The target was Mu-like prophage protein gp16: MLNNAYRKRLIALVHIGKTQLKMDEATYRLFLQNTVNKNSCNEMDQTDLHNVLQTMAKMGAKVQLPFWQNRPSPKADKKLYLAKITALLAKHHLPPQYADGIAKRAFNIDQVQWLTVWQLKKVIQMLSVYDRKNKL

The starting binder was a nanobody, numbered here sequentially along its chain: EVQLVESGGGVVQPGGSLRLSCAASGFTFSKYSMPWYRQAAGIERELIASIGNNGATWYVDSVKGRFTISRDNSENTMYLQMNSLRAEDTGLYYCAATRYVNGKFTSYWGQGTLVTVSS

The predicted pose of the binder on its target:
């Protein structure tokens, strides 16, 4: 079963962001079209919703989810990748928030759990290169 | 009938400023959101800023902090103050007036005003 609760939370945050930014309906729809080329949250996948929220956050909206403790559980395949990232960071005494920095630098996405599977694999690749270089 | 007329474009050095105006007529200005777009050669027209019918503003990252959009509903005019101009800001600048009703955009467009940033 897809994480429908997480999707609903993302859509709710988009509506909260619209309100916080005081977007009228036309501005909101232009913003959506410009950001993800879609007119409605109902048409968006999870990557689209994350891009919208990230852009709203850059505009000053307070729509970021709390770190790990209040984040919805990702699908099982993402959980494994996130666990690997956590382990690599901990091995090198880096806090979990370091992964959010990588997501921002590499993909302009503020939170690592918002990455797609492909992007999560890329983060693991980057951390694995770091891990090999610092074994010695 | 419906007209949007841009003005204030011109040639300016990097770091300089320009103020664009968009004078509107033929529709109820206060009901429309007013975006600015720009178009450089070989690139699709891009939305750069918008001001809602309630006065709330939105900017893309590349212009945030340098451009300020405003509107005067009593004069049916929207403005774009452009500061700290860069070569990449060169292009044809369009104003528009937009509503979103029944799942559909209704938009009117100006003809554009040219902004050239060159040393």
């Amino acid at each position: 079963m897809l994480n429908n609760a997480y999707r609903k939370r993302l859509i709710a945050l988009v509506h909260i962001g619209k309100t916080q930014l005081k977007m009228d309906e036309a501005t909101y729809r232009l913003f959506l079209q410009n950001t993800v080329n879609k007119n409605s949250c109902n048409e968006m996948d999870q990557t689209d919703l994350h891009n919208v929220l990230q852009t709203m956050a850059k505009m000053g909206a307070k729509v970021q989810l709390p770190f790990w403790q209040n984040r919805p559980s990702p699908k099982a395949d993402k959980k494994l990748y996130l666990a690997k990232i956590t382990a690599l960071l901990a091995k090198h005494h880096l806090p979990p928030q370091y992964a959010d920095g990588i997501a921002k630098r590499a993909f302009n996405i503020d939170q690592v759990q918002w990455l797609t599977v492909w992007q999560l694999k890329k983060v693991i690749q980057m951390l694995s290169v770091y891990d090999r270089k610092n074994k010695l | 009938e419906v007209q949007l007329v841009e003005s204030g474009g011109g040639v300016v050095q990097p770091g300089g400023s320009l103020r664009l105006s968009c004078a509107a007529s033929g529709f109820t200005f206060s009901k429309y959101s007013m975006p600015w777009y720009r178009q450089a050669a070989g690139i699709e027209r891009e939305l750069i800023a918008s001001i809602g019918n309630n006065g709330a503003t939105w900017y893309v990252d590349s212009v945030k902090g340098r451009f300020t959009i405003s509107r005067d509903n009593s004069e049916n005019t929207m403005y774009l103050q452009m500061n700290s101009l860069r070569a990449e800001d060169t292009g044809l600048y369009y104003c528009a007036a937009t509503r979103y009703v029944n799942g559909k955009f209704t938009s009117y467009w100006g003809q554009g005003t040219l902004v050239t940033v060159s040393s």

The structures and binding effects described, however plausible, were computed rather than measured.

The mutation Y100->F, in the binder's CDR3, made predicted binding weaker. The tyrosine had rested against target residues E25, A26 and R29, whereas the variant could not be placed on the target with confidence. Phenylalanine lacks only the hydroxyl, so that group probably mattered, although no modelled hydrogen bond explained why.

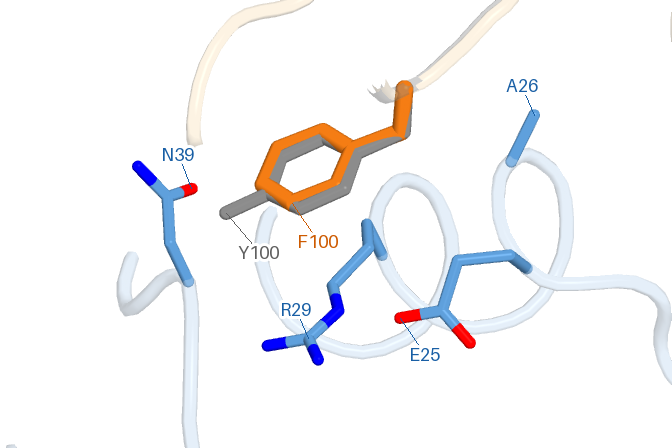
Y100->F beside target E25, A26, R29 and N39, with the old side chain gray, the new one orange and target residues blue. These views use one predicted model apiece and draw its polar contacts as dashes; the text counts only contacts that most of the models share.

With S33->Q in CDR1, modelled binding deteriorated relative to the starting design, still the current lead. The serine had formed a hydrogen bond to target D24, and the variant had no reliable pose. Glutamine can also donate hydrogen bonds, but its longer side chain may have overshot the carboxylate.

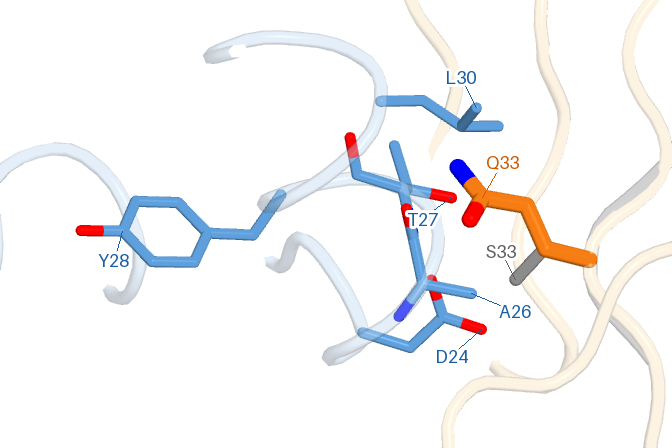
S33->Q near target D24, A26, T27, Y28 and L30.

Combining S33->Y with Y100->E lowered predicted affinity sharply, and no dependable complex emerged. The pair removed both the serine bonded to target D24 and the ring lying against target E25, A26 and R29. A glutamate near the acidic E25 may also have been repelled, but the two effects could not be separated.

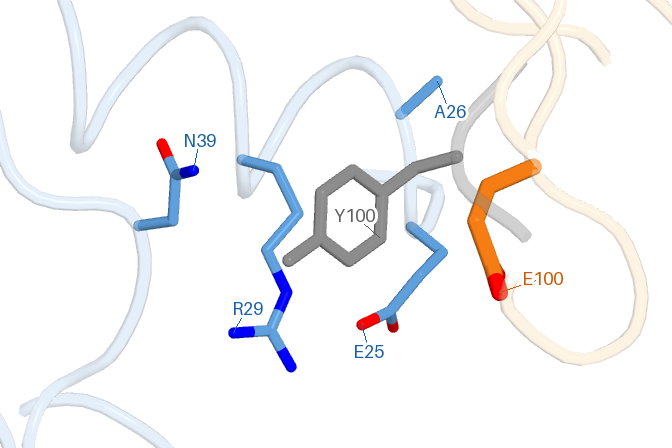
Y100->E with target E25, A26, R29 and N39.

Next to the current lead, the variant carrying A56->S in CDR2 and S107->A in CDR3 was predicted to bind far better. Position 56 gave up its contact with target K22, while position 107, previously without a stable partner, now grazed target L30.

The binder also shifted. Its framework residue Y37 settled against target N34, and its R45 hydrogen-bonded to that residue through both backbone and side chain. In exchange, binder P35 and L47 left target L30, and binder N53 lost a backbone hydrogen bond to target D24. Alanine plausibly suited the nonpolar L30 better than serine, though neither mutation was tested alone. This variant became the current lead.

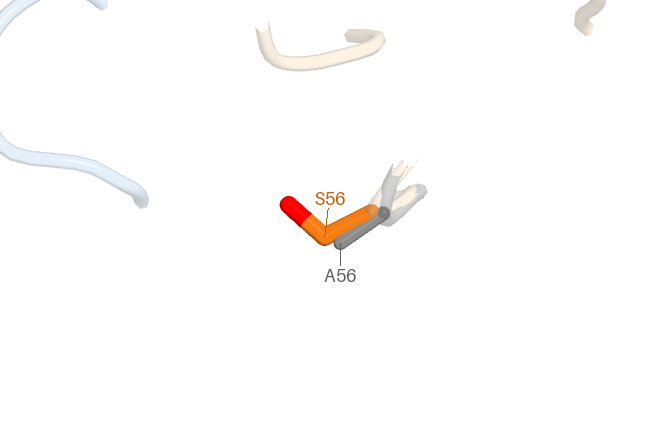
A56->S, with no target residue near enough to be drawn.

Given T98->Y and A107->M, both in CDR3, computed binding dropped steeply. The threonine had hydrogen-bonded to the backbone of target A26 and lain against A26 and L30, with the alanine just reaching L30. The variant's placement was uncertain, but two much larger side chains probably crowded this target helix.

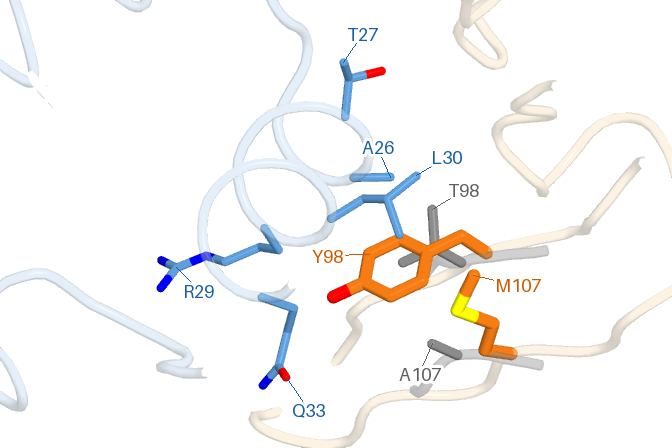
T98->Y and A107->M beside target A26, T27, R29, L30 and Q33.

The effect of T98->S with F105->L, also in CDR3, was to boost predicted binding. Serine preserved the hydrogen bond to the target A26 backbone and the packing against A26 and L30. Leucine covered target R29, L30, Q33 and N39, as phenylalanine had. Elsewhere, binder Y37 gained a hydrogen bond to the backbone of target F31, and binder A107 met target L30 more fully. The smaller side chains may have allowed a closer fit, and both were carried forward.

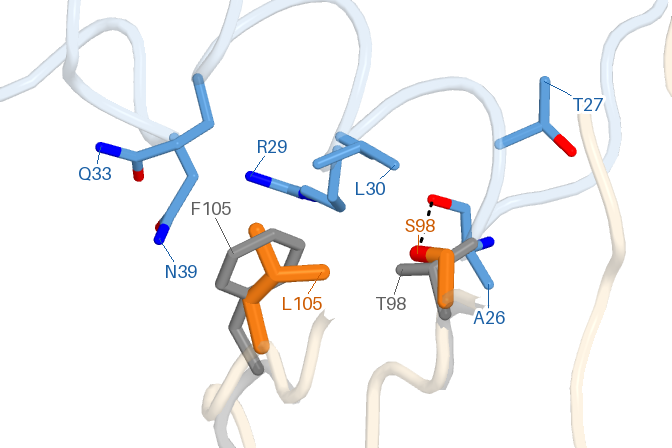
F105->L and T98->S among target A26, R29, L30, Q33 and N39.

L105->K made modelled binding much weaker and left no trustworthy pose. The leucine had spanned target R29, L30, Q33 and N39. Lysine would bring a positive charge close to that arginine and offer a poorer nonpolar surface to L30, either of which could account for the loss.

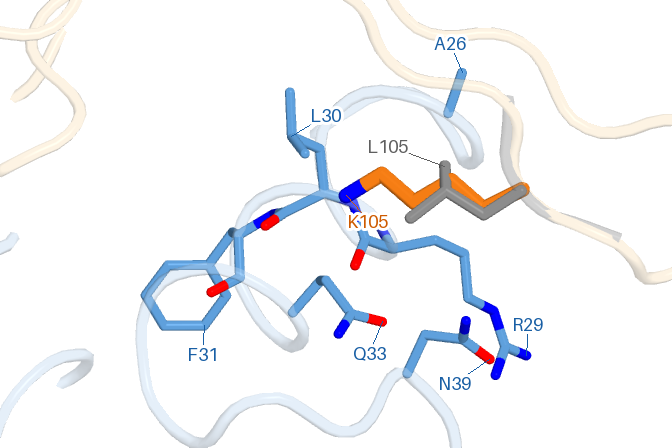
L105->K near target R29, L30, Q33 and N39.

With S33->N and L105->E together, predicted binding fell far below that of the current lead. The serine that bonded to target D24 and the leucine that covered target L30 were both gone, and the binder could not be positioned reliably. Glutamate might in principle have paired with target R29, but any such attraction did not rescue the combination.

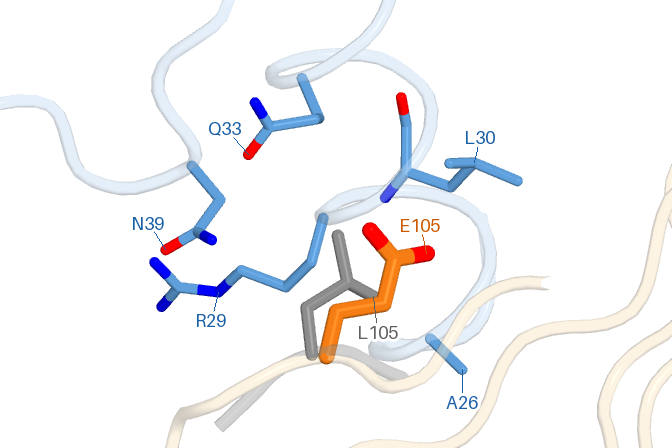
L105->E with target A26, R29, L30, Q33 and N39.

Pairing S33->N with A107->F greatly lowered expected affinity, again without a convincing complex. Asparagine may not have reproduced the serine's hydrogen bond to target D24, and a phenyl ring may not have fitted where alanine touched target L30. Either mutation could have been responsible.

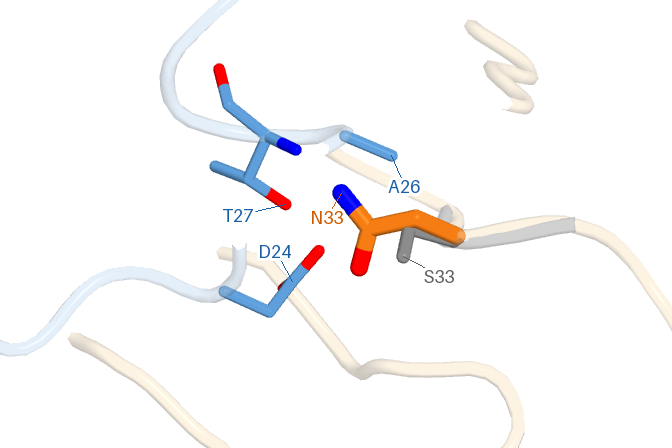
S33->N beside target D24, A26 and T27.

Compared with the current lead, the variant with R99->S and L105->E in CDR3 was computed to bind far worse, and its pose was unresolved. The arginine had only brushed target A26, whereas the leucine had lain across target R29, L30, Q33 and N39. Charge at position 105 was therefore the likelier cause, consistent with the lysine result.

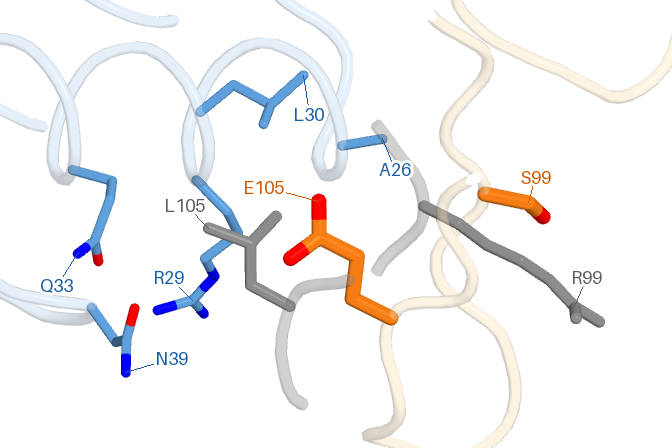
L105->E and R99->S near target A26, R29, L30, Q33 and N39.

Given W58->M in CDR2, predicted binding rose. Tryptophan had hydrogen-bonded to the backbone of target L21 and contacted target L21, M23 and M59. Methionine gave up that bond and lay along target L21, K22 and M23. Meanwhile, binder L47 came against target F31 and M59, and binder D61 formed a backbone-to-backbone hydrogen bond with M59.

A slimmer, flexible side chain seems to have let the framework approach this nonpolar patch, which would show how losing a hydrogen bond can be repaid elsewhere. The mutation joined the current lead.

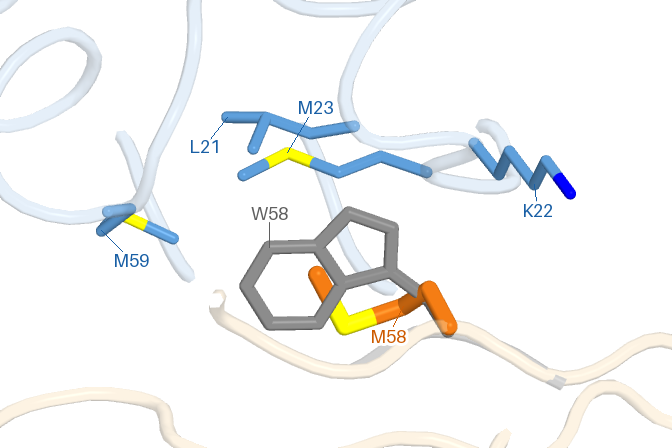
W58->M with target L21, K22, M23 and M59.

The effect of S50->K in CDR2 was to reduce modelled binding. Serine had both touched and hydrogen-bonded to target T27. Lysine kept the contact but traded the bond for a salt bridge to target D24. The binder moved, separating its L47 from target F31, its M58 from target K22 and its L105 from target Q33. The new charge pair apparently did not make up for those losses.

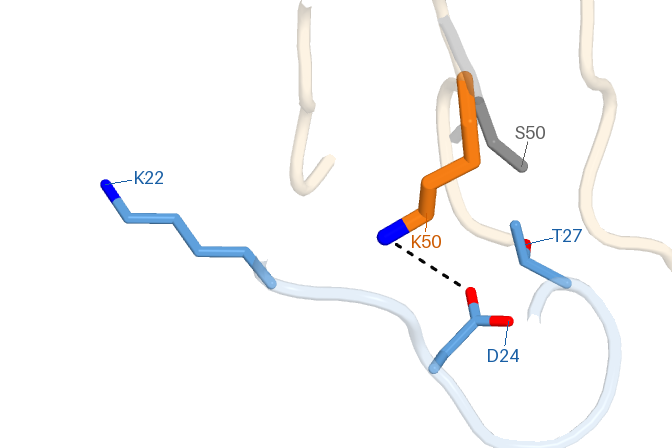
S50->K beside target K22, D24 and T27.

S50->Y with G52->F, both in CDR2, made predicted binding much weaker. Tyrosine hydrogen-bonded to the backbone of target L21 instead of to T27, and leaned on M23 and T27. Phenylalanine met target M23 and D24, where glycine had scarcely reached D24. Although binder A41 picked up target T86, binder M58 lost target M23 and binder D61 lost its packing against target M59. The rings may have displaced more useful contacts than they supplied.

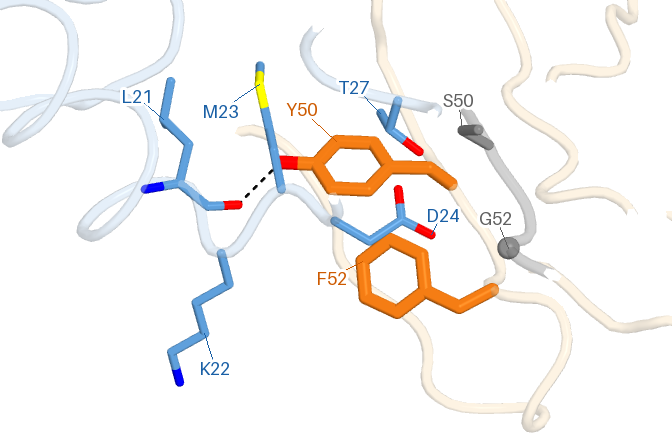
S50->Y and G52->F among target L21, K22, M23, D24 and T27.

With S33->F and the reversion S98->T, computed binding deteriorated against the current lead. Phenylalanine rested on target D24 and A26 but could not keep the hydrogen bond to D24. Threonine still touched target A26 and L30, yet here lacked the bond to the A26 backbone. Since threonine had made that bond in an earlier lead, its absence probably depended on the surrounding changes.

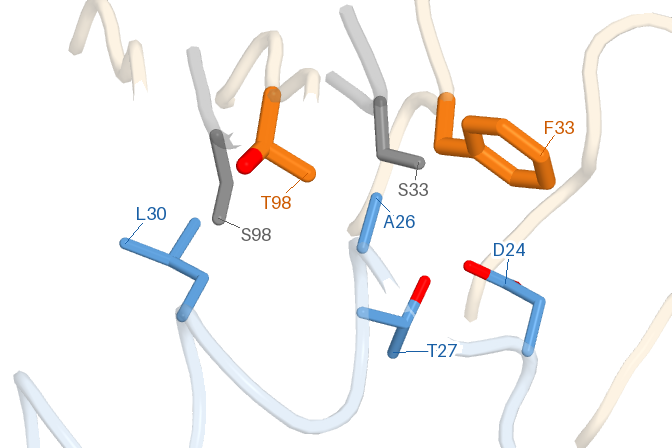
S98->T and S33->F near target D24, A26, T27 and L30.

T57->D, in CDR2, kept predicted affinity about the same. Both threonine and aspartate only skimmed target K22, suggesting a peripheral position. A salt bridge appeared between binder E46 and target K58 without evident benefit, and the mutation was not retained.

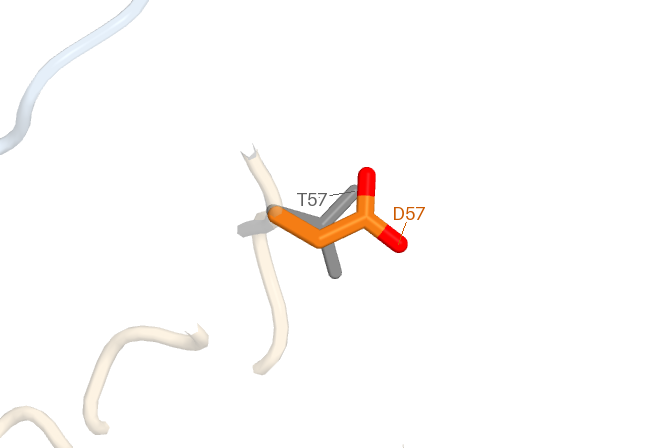
T57->D, with no target residue close enough to appear.

Next to the current lead, the variant with S33->F alone was predicted to bind worse. Packing against target D24 and A26 again replaced the hydrogen bond to D24. This mutation thus sufficed for a loss without any change at position 98, presumably because a carboxylate is better served by a small hydroxyl than by a nonpolar ring.

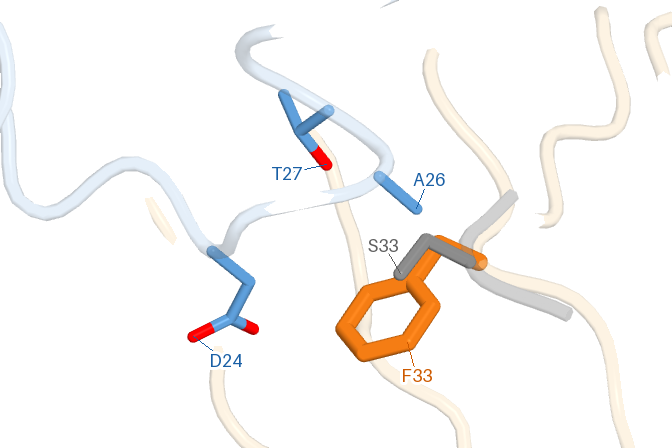
S33->F beside target D24, A26 and T27.

Given T57->Q and M58->D, modelled binding dropped heavily. Glutamine lost the faint contact with target K22, while aspartate touched only K22 of the target stretch from L21 to M23. Binder L47 also parted from target F31, and binder S50 lost its hydrogen bond and packing with target T27. A short, charged side chain facing a largely nonpolar patch was the more plausible culprit, though it was not tested separately.

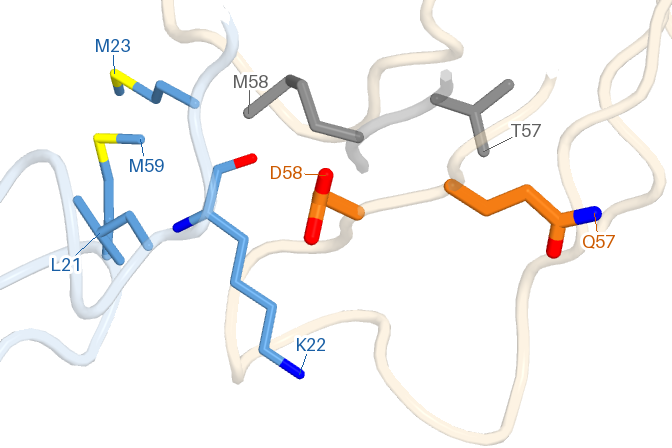
M58->D and T57->Q with target L21, K22, M23 and M59.

The net effect of R99->K with A107->V was to leave expected binding essentially as it was. Lysine grazed target A26 as arginine had, and valine took over alanine's contact with target L30. Binder Y37 gained a contact with L30 while binder L105 lost its own, perhaps an even exchange. Neither mutation was kept.

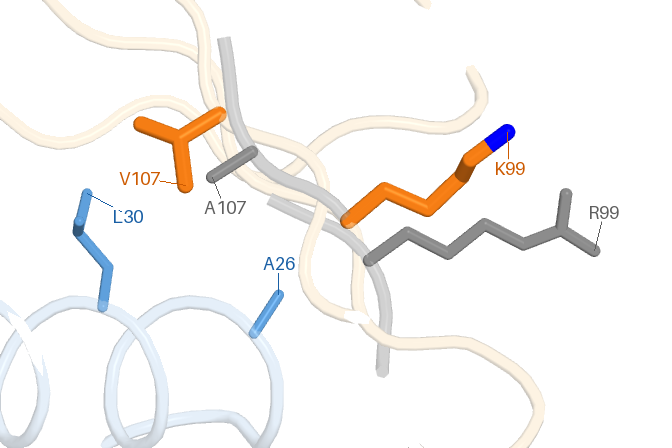
A107->V and R99->K near target A26 and L30.

The best design overall carried A56->S, W58->M, T98->S, F105->L and S107->A. It had a confidently modelled interface and was predicted to bind far better than the starting nanobody.

Its sequence was: EVQLVESGGGVVQPGGSLRLSCAASGFTFSKYSMPWYRQAAGIERELIASIGNNGSTMYVDSVKGRFTISRDNSENTMYLQMNSLRAEDTGLYYCAASRYVNGKLTAYWGQGTLVTVSS

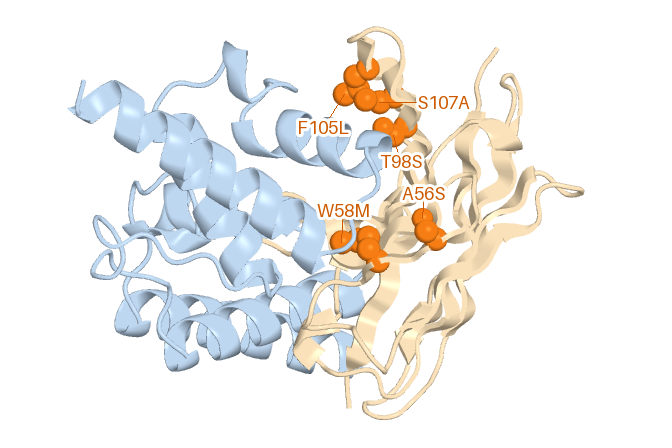
The whole final complex, with the target pale blue, the binder pale orange and the side chains that differ from the start as orange spheres.

Taken together, the predictions favored a binder that fitted compact side chains against a mostly helical site. Around target A26, R29 and L30, the preferred CDR3 had serine at 98 to bond with the target backbone, tyrosine at 100, leucine at 105 and a small nonpolar residue, alanine or valine, at 107. Binder S33 and S50 supplied short hydroxyl side chains for target D24 and T27, respectively, and a flexible, nonpolar methionine at 58 suited target L21 to M23.

The framework shared the modelled interface: binder Y37 and R45 engaged target N34, binder L47, V60 and D61 gathered around target M59, and binder W109 lay against target L30. Binder positions 57 and 99 appeared more forgiving.

The predictions disfavored enlarging the binder's serines at 33 and 50 or removing the hydroxyl at 100. They also went against variants with charge at 58 or 105, or with bulky residues at 52, 98 or 107, although most of those changes were seen only in pairs. New salt bridges and aromatic contacts brought no predicted benefit when they came at the expense of the existing close fit.